Target, a thioredoxin domain-containing protein from Gammaproteobacteria: MTKPYKGLLFLLLFAALSVWADEATKKSAAQNAKPKWYSTDTDGKPRIHLYFFGLKRCPHCREAKPFLPKLTESYPWLQLHQLELMGNRDNINLYIKMAKSLGKEARSVPAFLFCEKMRVGYGGENTTGAMLKQQLEACYQQRAQRLNPMPQRKKTE

Starting nanobody, numbered sequentially along the chain: QVQLVESGGGLVQAGGSLTLSCVASGRTSNISPMGWFRQAPGKEREFVAAISWDGGSTNYADSVKGRFTISRDDAKNTVYLQMNSLKPEETAVYYCAAGPFRVYQDESELYIYWGQGTQVTVSS

Predicted starting complex, target first:
Amino acid sequence: MTKPYKGLLFLLLFAALSVWADEATKKSAAQNAKPKWYSTDTDGKPRIHLYFFGLKRCPHCREAKPFLPKLTESYPWLQLHQLELMGNRDNINLYIKMAKSLGKEARSVPAFLFCEKMRVGYGGENTTGAMLKQQLEACYQQRAQRLNPMPQRKKTE
Amino acid sequence: QVQLVESGGGLVQAGGSLTLSCVASGRTSNISPMGWFRQAPGKEREFVAAISWDGGSTNYADSVKGRFTISRDDAKNTVYLQMNSLKPEETAVYYCAAGPFRVYQDESELYIYWGQGTQVTVSS
């Protein structure tokens, strides 16, 4: 039984090179990707991206923690990005980049970035939480009308 | 981006004084705070001092309070660390650092710009 050793080595080199090139390409693309405010699901409906930047040690970030899953439970169209800043330079740089794109500075936590808006701080479900829900709902409705316009109802006197 | 360049390190006798400088260049509008960390051989990097973007708030490690003073000159984009009554155990490489956050200024992992370091040696 003779194996074409040269051919096997050649195939392994091609496979290794292909995998390595794929990995490098994926890393480069991820590093250069713009953050998304919106996307579209497979049914053509809008998806709103909410970026939460926080620190585990931050009291207001901890207060916000149980509220975040309530948002995703209430809004199936919401895509939550929970981004820890401690020891995570990529997340710090993302926060800086997103804030700068809005003409703002990334100085405080927690921060909620969504719908091309930035809200800093969390004062509880009845204050900050209620405002976030109102803004998210309004944003979703506006995006849904743009993607799938509904027939306008006739005005009534 | 931001570049940080330290200067002013050197050899000094115990009880002596030394002033470190850190010049910031580049897109400095995002710098707050600026601070100093140090690392002795075989030890973890530790916080020394930080000053806020507006210059009104300073923070010091307990081990240096009353002996070290951090200050800034906004016109020169420069932060200074005046070190008085130096002790041999303060021999270390001193690093200037800058980051965006107003809180947790003693946490090195929240600083994203770092200088090359300057050696301070305090002889007995």
């Amino acid at each position: 039984m003779t194996k074409p050793y040269k051919g096997l080595l050649f195939l392994l080199l091609f496979a290794a090179l292909s995998v390595w090139a794929d990995e490098a390409t994926k890393k480069s693309a991820a590093q250069n990707a713009k953050p998304k405010w919106y996307s579209t699901d497979t049914d053509g409906k809008p998806r709103i991206h909410l970026y939460f930047f926080g620190l585990k040690r931050c009291p207001h970030c901890r207060e916000a923690k149980p509220f975040l899953p309530k948002l995703t439970e209430s809004y199936p169209w919401l895509q939550l990005h929970q981004l820890e800043l401690m020891g995570n330079r990529d997340n710090i740089n993302l926060y800086i980049k997103m804030a700068k794109s809005l003409g703002k500075e990334a100085r405080s936590v927690p921060a909620f970035l969504f719908c091309e808006k930035m809200r800093v701080g969390y004062g509880g479900e009845n204050t900050t939480g209620a405002m976030l829900k109102q803004q998210l709902e309004a944003c979703y409705q506006q995006r849904a009308q743009r993607l799938n316009p509904m027939p306008q109802r006739k005005k009534t006197e | 981006q931001v570049q940080l360049v330290e200067s002013g390190g050197g050899l000094v006798q115990a009880g002596g004084s030394l002033t470190l400088s850190c010049v910031a260049s580049g897109r400095t509008s995002n710098i707050s705070p600026m601070g100093w960390f140090r690392q002795a051989p075989g030890k973890e990097r530790e916080f020394v001092a930080a000053i806020s973007w507006d210059g009104g708030s300073t923070n010091y490690a307990d081990s240096v309070k009353g002996r070290f003073t951090i200050s800034r000159d906004d016109a020169k984009n420069t932060v200074y660390l005046q070190m008085n009554s130096l002790k041999p155990e303060e021999t270390a490489v001193y690093y200037c650092a800058a980051g965006p956050f107003r809180v947790y200024q003693d946490e090195s992992e929240l600083y994203i710009y770092w200088g090359q370091g300057t050696q301070v040696t305090v002889s007995s």

All structures and binding effects described here were predicted by computation, and none was measured.

## Variant 1: positions 32 and 107

Mutating the binder's Ser32 to Ala in CDR1 and Glu107 to Gln in CDR3 lowered predicted affinity, and the starting design remained the template. The variant could not be placed reliably. Ser32 had only grazed target Arg107, whereas Glu107 had formed a salt bridge with target Arg57 and rested against Met86, so the lost charge was the likelier cause.

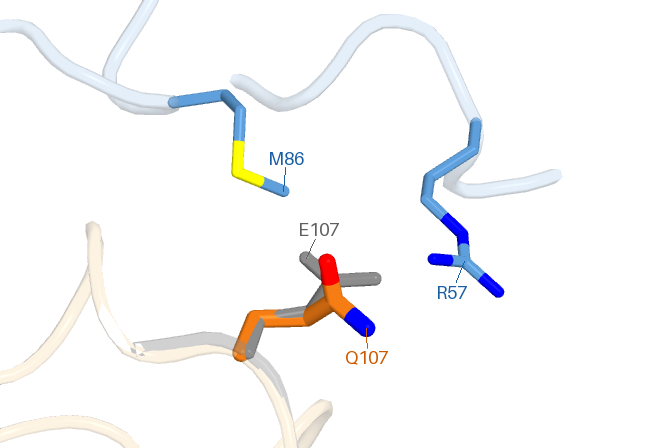
Binder Glu107 to Gln beside target Arg57 and Met86, with the old side chain gray, the new one orange and target residues blue. These views use one predicted model apiece and draw its polar contacts as dashes; the text goes by what most predictions agree on, which may be fewer bonds.

## Variant 2: positions 29 and 110

Ser29 to Gly in CDR1 with Leu110 to Met in CDR3 was predicted to diminish binding greatly, leaving no dependable pose. Ser29 had made a backbone hydrogen bond to target Arg107, and Leu110 had sat against target Leu55, Leu85 and Met86. Glycine may have loosened CDR1, or flexible methionine may have fitted that hydrophobic patch less well.

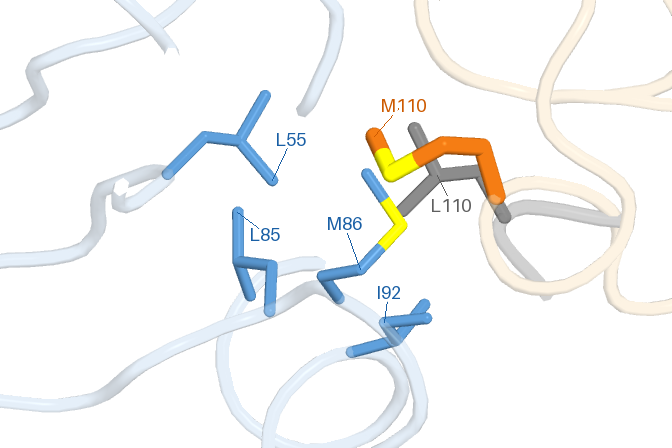
Binder Leu110 to Met among target Leu55, Leu85, Met86 and Ile92.

## Variant 3: positions 30, 101 and 102

Asn30 to Pro in CDR1, with Phe101 to Leu and Arg102 to Leu in CDR3, gave higher predicted affinity and became the template. Leu102 kept the backbone-to-backbone hydrogen bond and packing with target Arg107 while removing a positive charge beside it, a plausible source of the gain.

Leu101 retained only target Arg107 from phenylalanine's broader footprint, which included Leu85, Ile92, Tyr95 and Ala106. Pro30 made no lasting contact, and binder Ser29 lost its hydrogen bond. Binder Pro100 and Ile112, however, gained packing against target Ile92 and Arg89, respectively.

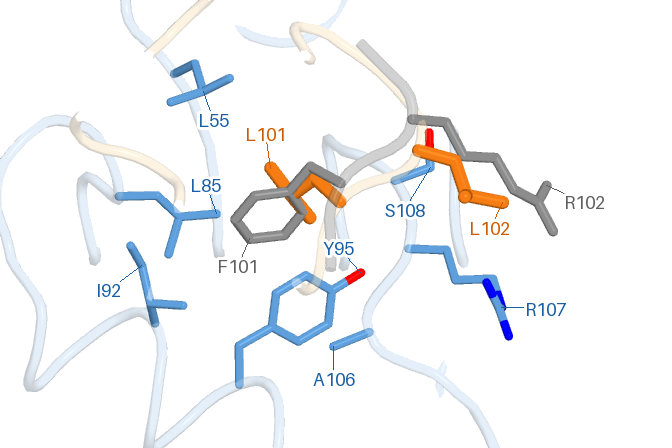
Binder Phe101 to Leu and Arg102 to Leu near target Leu85, Ile92, Tyr95 and Arg107.

## Variant 4: positions 33 and 109

Pro33 to Ala in CDR1 and Glu109 to Arg in CDR3 were together predicted to boost binding greatly, and both were carried forward. Arg109 still lay against target Met86 and Gly87 and added a hydrogen bond between its backbone and that of Gly87. Position 33 had no persistent contact in either form, but binder Pro30 now reached target Ile96. Both loops may have settled more favorably.

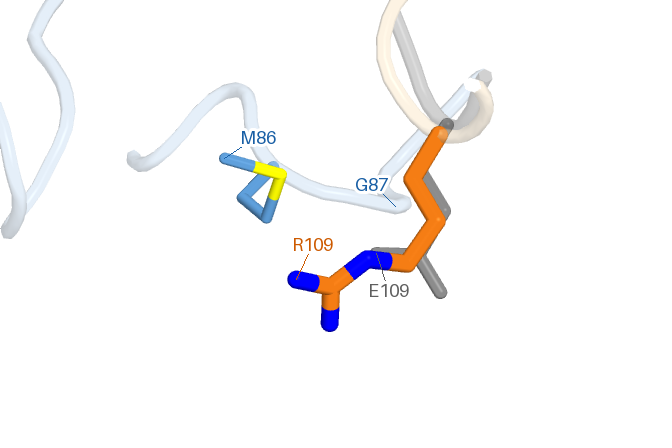
Binder Glu109 to Arg beside target Met86 and Gly87.

## Variant 5: position 101

With Leu101 to Ile alone, predicted affinity was much lower. Isoleucine kept the contact with target Arg107 and added Tyr95, so the contacts did not explain the loss. Branching next to the backbone may have strained CDR3.

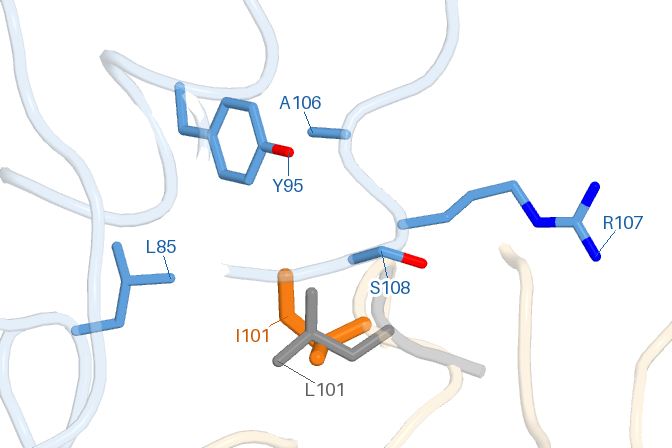
Binder Leu101 to Ile near target Tyr95, Ala106 and Arg107.

## Variant 6: position 101

Leu101 to Tyr sharply lowered predicted affinity. Leucine had leaned on target Arg107, and the variant had no trustworthy pose. Since phenylalanine had been accommodated in the starting design, the added hydroxyl or the altered surroundings may have mattered more than the ring itself.

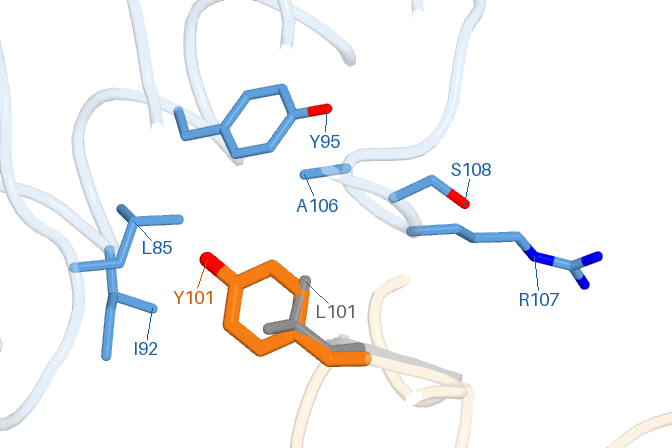
Binder Leu101 to Tyr near target Leu85, Ile92, Tyr95 and Arg107.

## Variant 7: positions 27 and 102

Arg27 to Asp in CDR1 with Leu102 to Glu left predicted affinity about the same, and the template was kept. Asp27 replaced a like-charge approach to target Lys100 with a salt bridge. Glu102 added another with target Arg107, preserving the backbone bond and packing. The cost of stripping water from these charges may have offset their attraction.

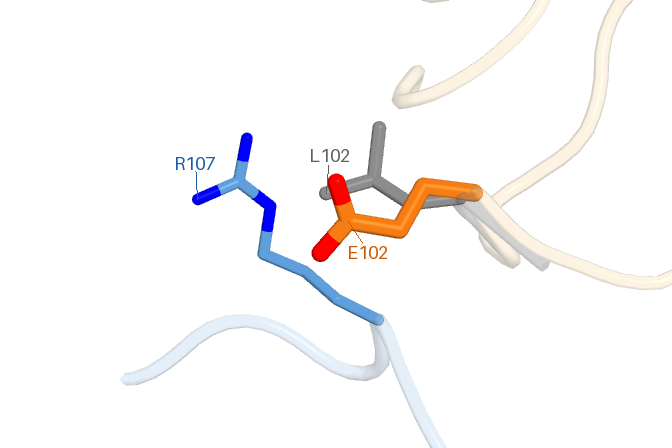
Binder Leu102 to Glu beside target Arg107.

## Variant 8: positions 104, 106 and 112

Three CDR3 mutations, Tyr104 to Asp, Asp106 to Ser and Ile112 to Pro, made predicted affinity much lower and the pose uncertain. Tyr104 had covered target Leu55, Arg57 and Cys58, while Asp106 had paired with Arg57. Ile112 had contacted target Arg89 and Ile92, with a backbone hydrogen bond to Arg89. Losing the ring, losing the charge or constraining the backbone could each have been responsible.

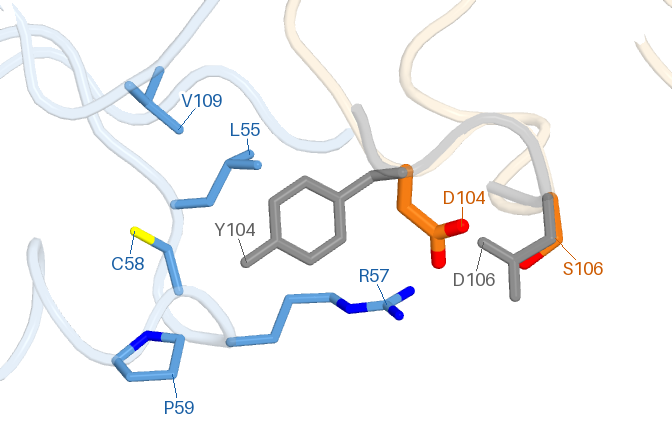
Binder Tyr104 to Asp and Asp106 to Ser, laid onto the template's pose near target Leu55, Arg57 and Cys58.

## Variant 9: positions 100 and 102

Pro100 to Leu with Leu102 to Thr, both in CDR3, was predicted to diminish binding severely. No reliable complex emerged. Pro100 had rested on Ile92 and Ile96 of a target helix, and Leu102 had run alongside target Arg107. Removing proline's rigidity or introducing a short, branched side chain may have disturbed the backbone pairing with Arg107.

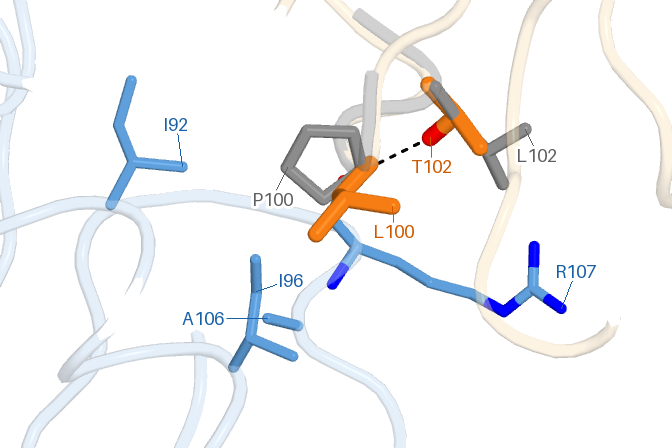
Binder Pro100 to Leu and Leu102 to Thr near target Ile92, Ile96, Ala106 and Arg107.

## Variant 10: positions 32, 104 and 106

After Ser32 to Ala, Tyr104 to Trp and Asp106 to Asn, predicted affinity was far lower. Ala32 packed against target Arg107, and Trp104 touched the same residues as tyrosine, but neutral Asn106 lost the salt bridge to target Arg57. That loss was the most visible explanation, although the other mutations could have contributed.

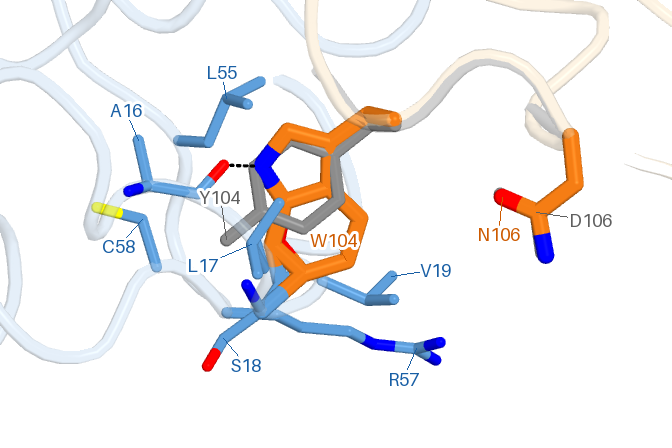
Binder Tyr104 to Trp and Asp106 to Asn near target Leu55, Arg57 and Cys58, with the old binder laid onto the new pose.

## Variant 11: position 99

Gly99 to Phe in CDR3 lowered predicted affinity greatly. Glycine had made no stable target contact, and the variant could not be positioned with confidence. The loop probably needed either glycine's small size or its backbone freedom.

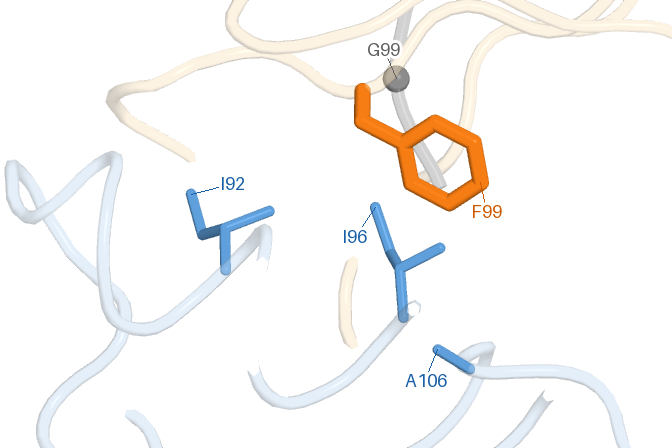
Binder Gly99 to Phe near target Ile92, Ile96 and Ala106.

## Variant 12: position 110

Leu110 to Asp was predicted to diminish binding drastically, and no convincing pose was found. Aspartate would have put a charge against target Leu55, Leu85 and Met86, where leucine had supplied hydrophobic packing. This single mutation supported a role for Leu110 as an anchor.

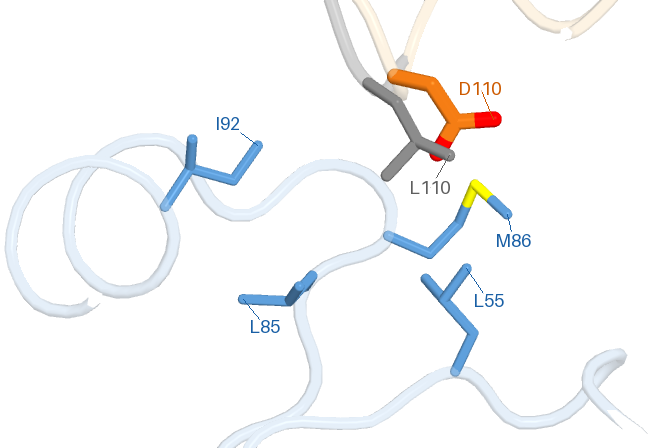
Binder Leu110 to Asp, laid onto the template's pose among target Leu55, Leu85, Met86 and Ile92.

## Variant 13: positions 103 and 106

With Val103 to Tyr and Asp106 to Glu in CDR3, predicted affinity was higher, and this variant became the template. Position 103 still only brushed target Arg107 and Ser108, and Glu106 maintained the salt bridge to target Arg57. The unchanged contacts left the gain unexplained, though glutamate's longer reach may have eased the pairing.

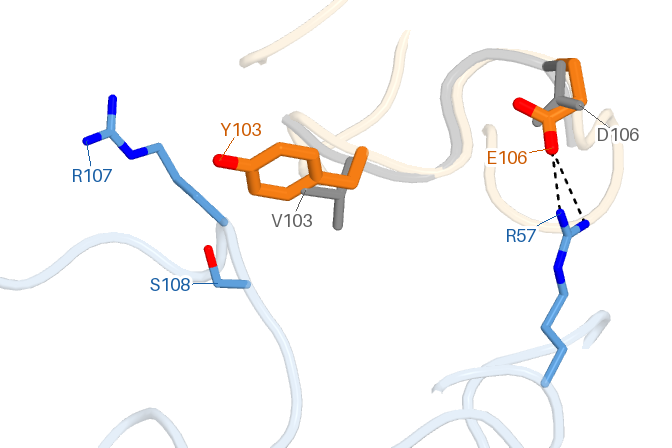
Binder Val103 to Tyr and Asp106 to Glu near target Arg57, Arg107 and Ser108.

## Variant 14: positions 101 and 107

Combining Leu101 to Gln with Glu107 to Tyr gave much lower predicted affinity and no credible pose. Glutamine put a polar group where leucine had met target Arg107, while tyrosine removed an acid that had paired with target Arg57 and touched Met86. Either could have hurt, consistent with earlier variants at both positions.

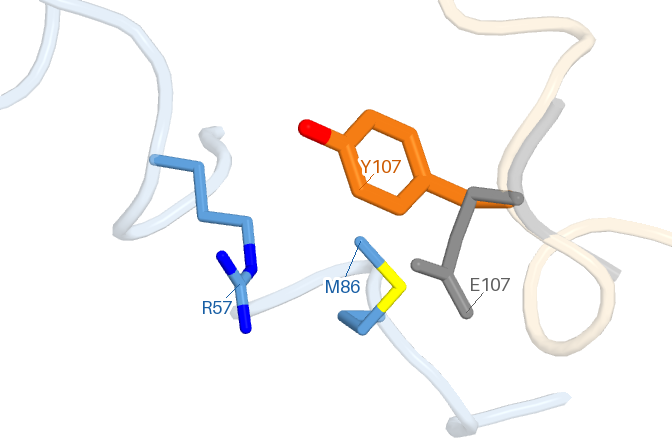
Binder Glu107 to Tyr beside target Arg57 and Met86.

## Variant 15: positions 103, 105 and 109

Tyr103 to Val, Gln105 to Leu and Arg109 to Glu, all in CDR3, were predicted to diminish binding. Position 103 stayed peripheral, and 105 had no regular contact before or after. Glu109 still touched target Gly87 but lost the backbone bond to it and the packing against Met86. This strengthened the case for Arg109 without isolating it.

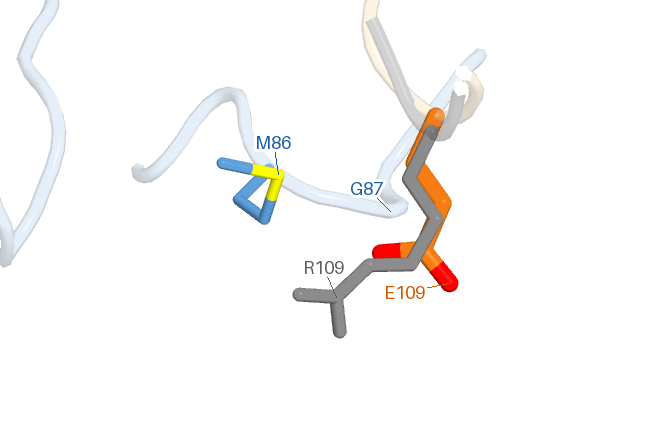
Binder Arg109 to Glu beside target Met86 and Gly87.

## Variant 16: positions 100 and 112

Pro100 to Phe with Ile112 to Asn left predicted affinity far lower and the pose unresolved. Between them, the original residues had covered Arg89, Ile92 and Ile96 on the target helix. A bulky ring and a polar amide probably matched this largely hydrophobic face poorly, though their effects could not be separated.

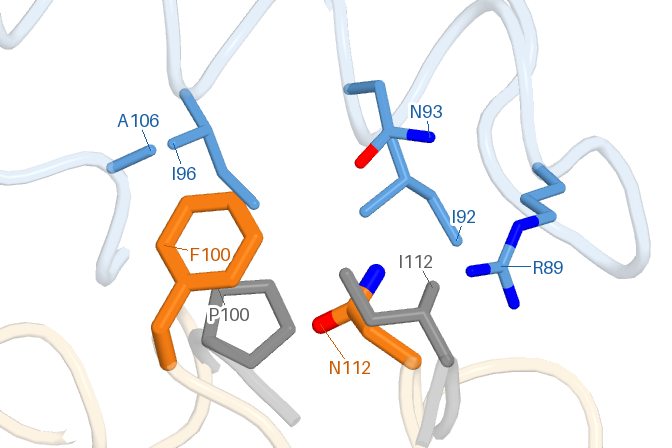
Binder Pro100 to Phe and Ile112 to Asn, laid onto the template's pose near target Arg89, Ile92 and Ile96.

## Variant 17: position 32

Ser32 to Gly was predicted to boost binding and was retained. Serine had packed against target Arg107 in this template, whereas glycine only skimmed it, and neighboring binder Ile31 gained a backbone hydrogen bond to that arginine. Removing the side chain may have given the CDR1 backbone room or freedom to make the bond.

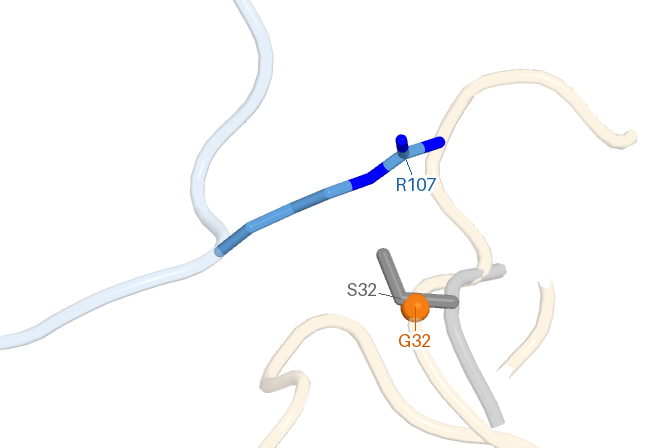
Binder Ser32 to Gly beside target Arg107.

## Final design and target preferences

Variant 17 was the best design overall: QVQLVESGGGLVQAGGSLTLSCVASGRTSPIGAMGWFRQAPGKEREFVAAISWDGGSTNYADSVKGRFTISRDDAKNTVYLQMNSLKPEETAVYYCAAGPLLYYQEESRLYIYWGQGTQVTVSS

Its predicted affinity was far higher than the starting design's, and its interface was modelled with confidence. It carried Asn30 to Pro, Ser32 to Gly and Pro33 to Ala in CDR1, plus Phe101 to Leu, Arg102 to Leu, Val103 to Tyr, Asp106 to Glu and Glu109 to Arg in CDR3.

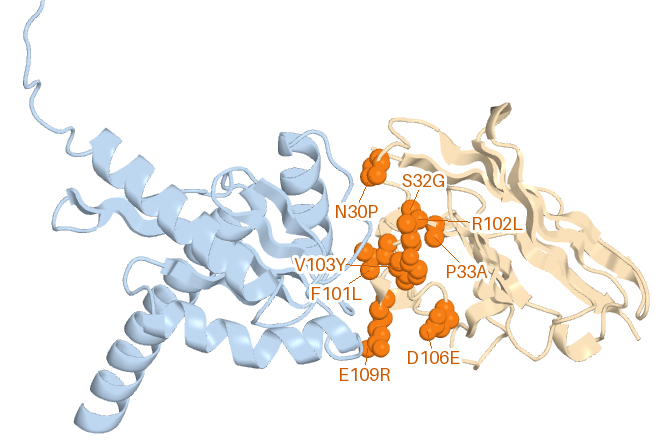
The final complex, with the target pale blue, the binder pale orange and side chains that differ from the start as orange spheres.

The predictions favored an interface carried mainly by CDR3, with hydrophobic Leu110 on target Leu55, Leu85 and Met86, nonpolar Pro100 and Ile112 on the target helix, and aromatic Tyr104 over target Leu55, Arg57 and Cys58. They also favored acids at binder positions 106 and 107, both paired with target Arg57, and Arg109 with its backbone bonded to target Gly87.

Target Arg107 was best met by packing from binder Leu101 and Leu102 and by backbone hydrogen bonds involving Ser29, Ile31 and Leu102, with glycine at 32. Adding salt bridges to target Arg107 and Lys100 together brought no predicted benefit.

Single mutations argued most clearly against bulk at binder position 99, isoleucine or tyrosine at 101, and aspartate at 110. With less certainty, because those mutations came in groups, the predictions also disfavored neutralizing either acid or replacing Pro100, Tyr104 or Ile112.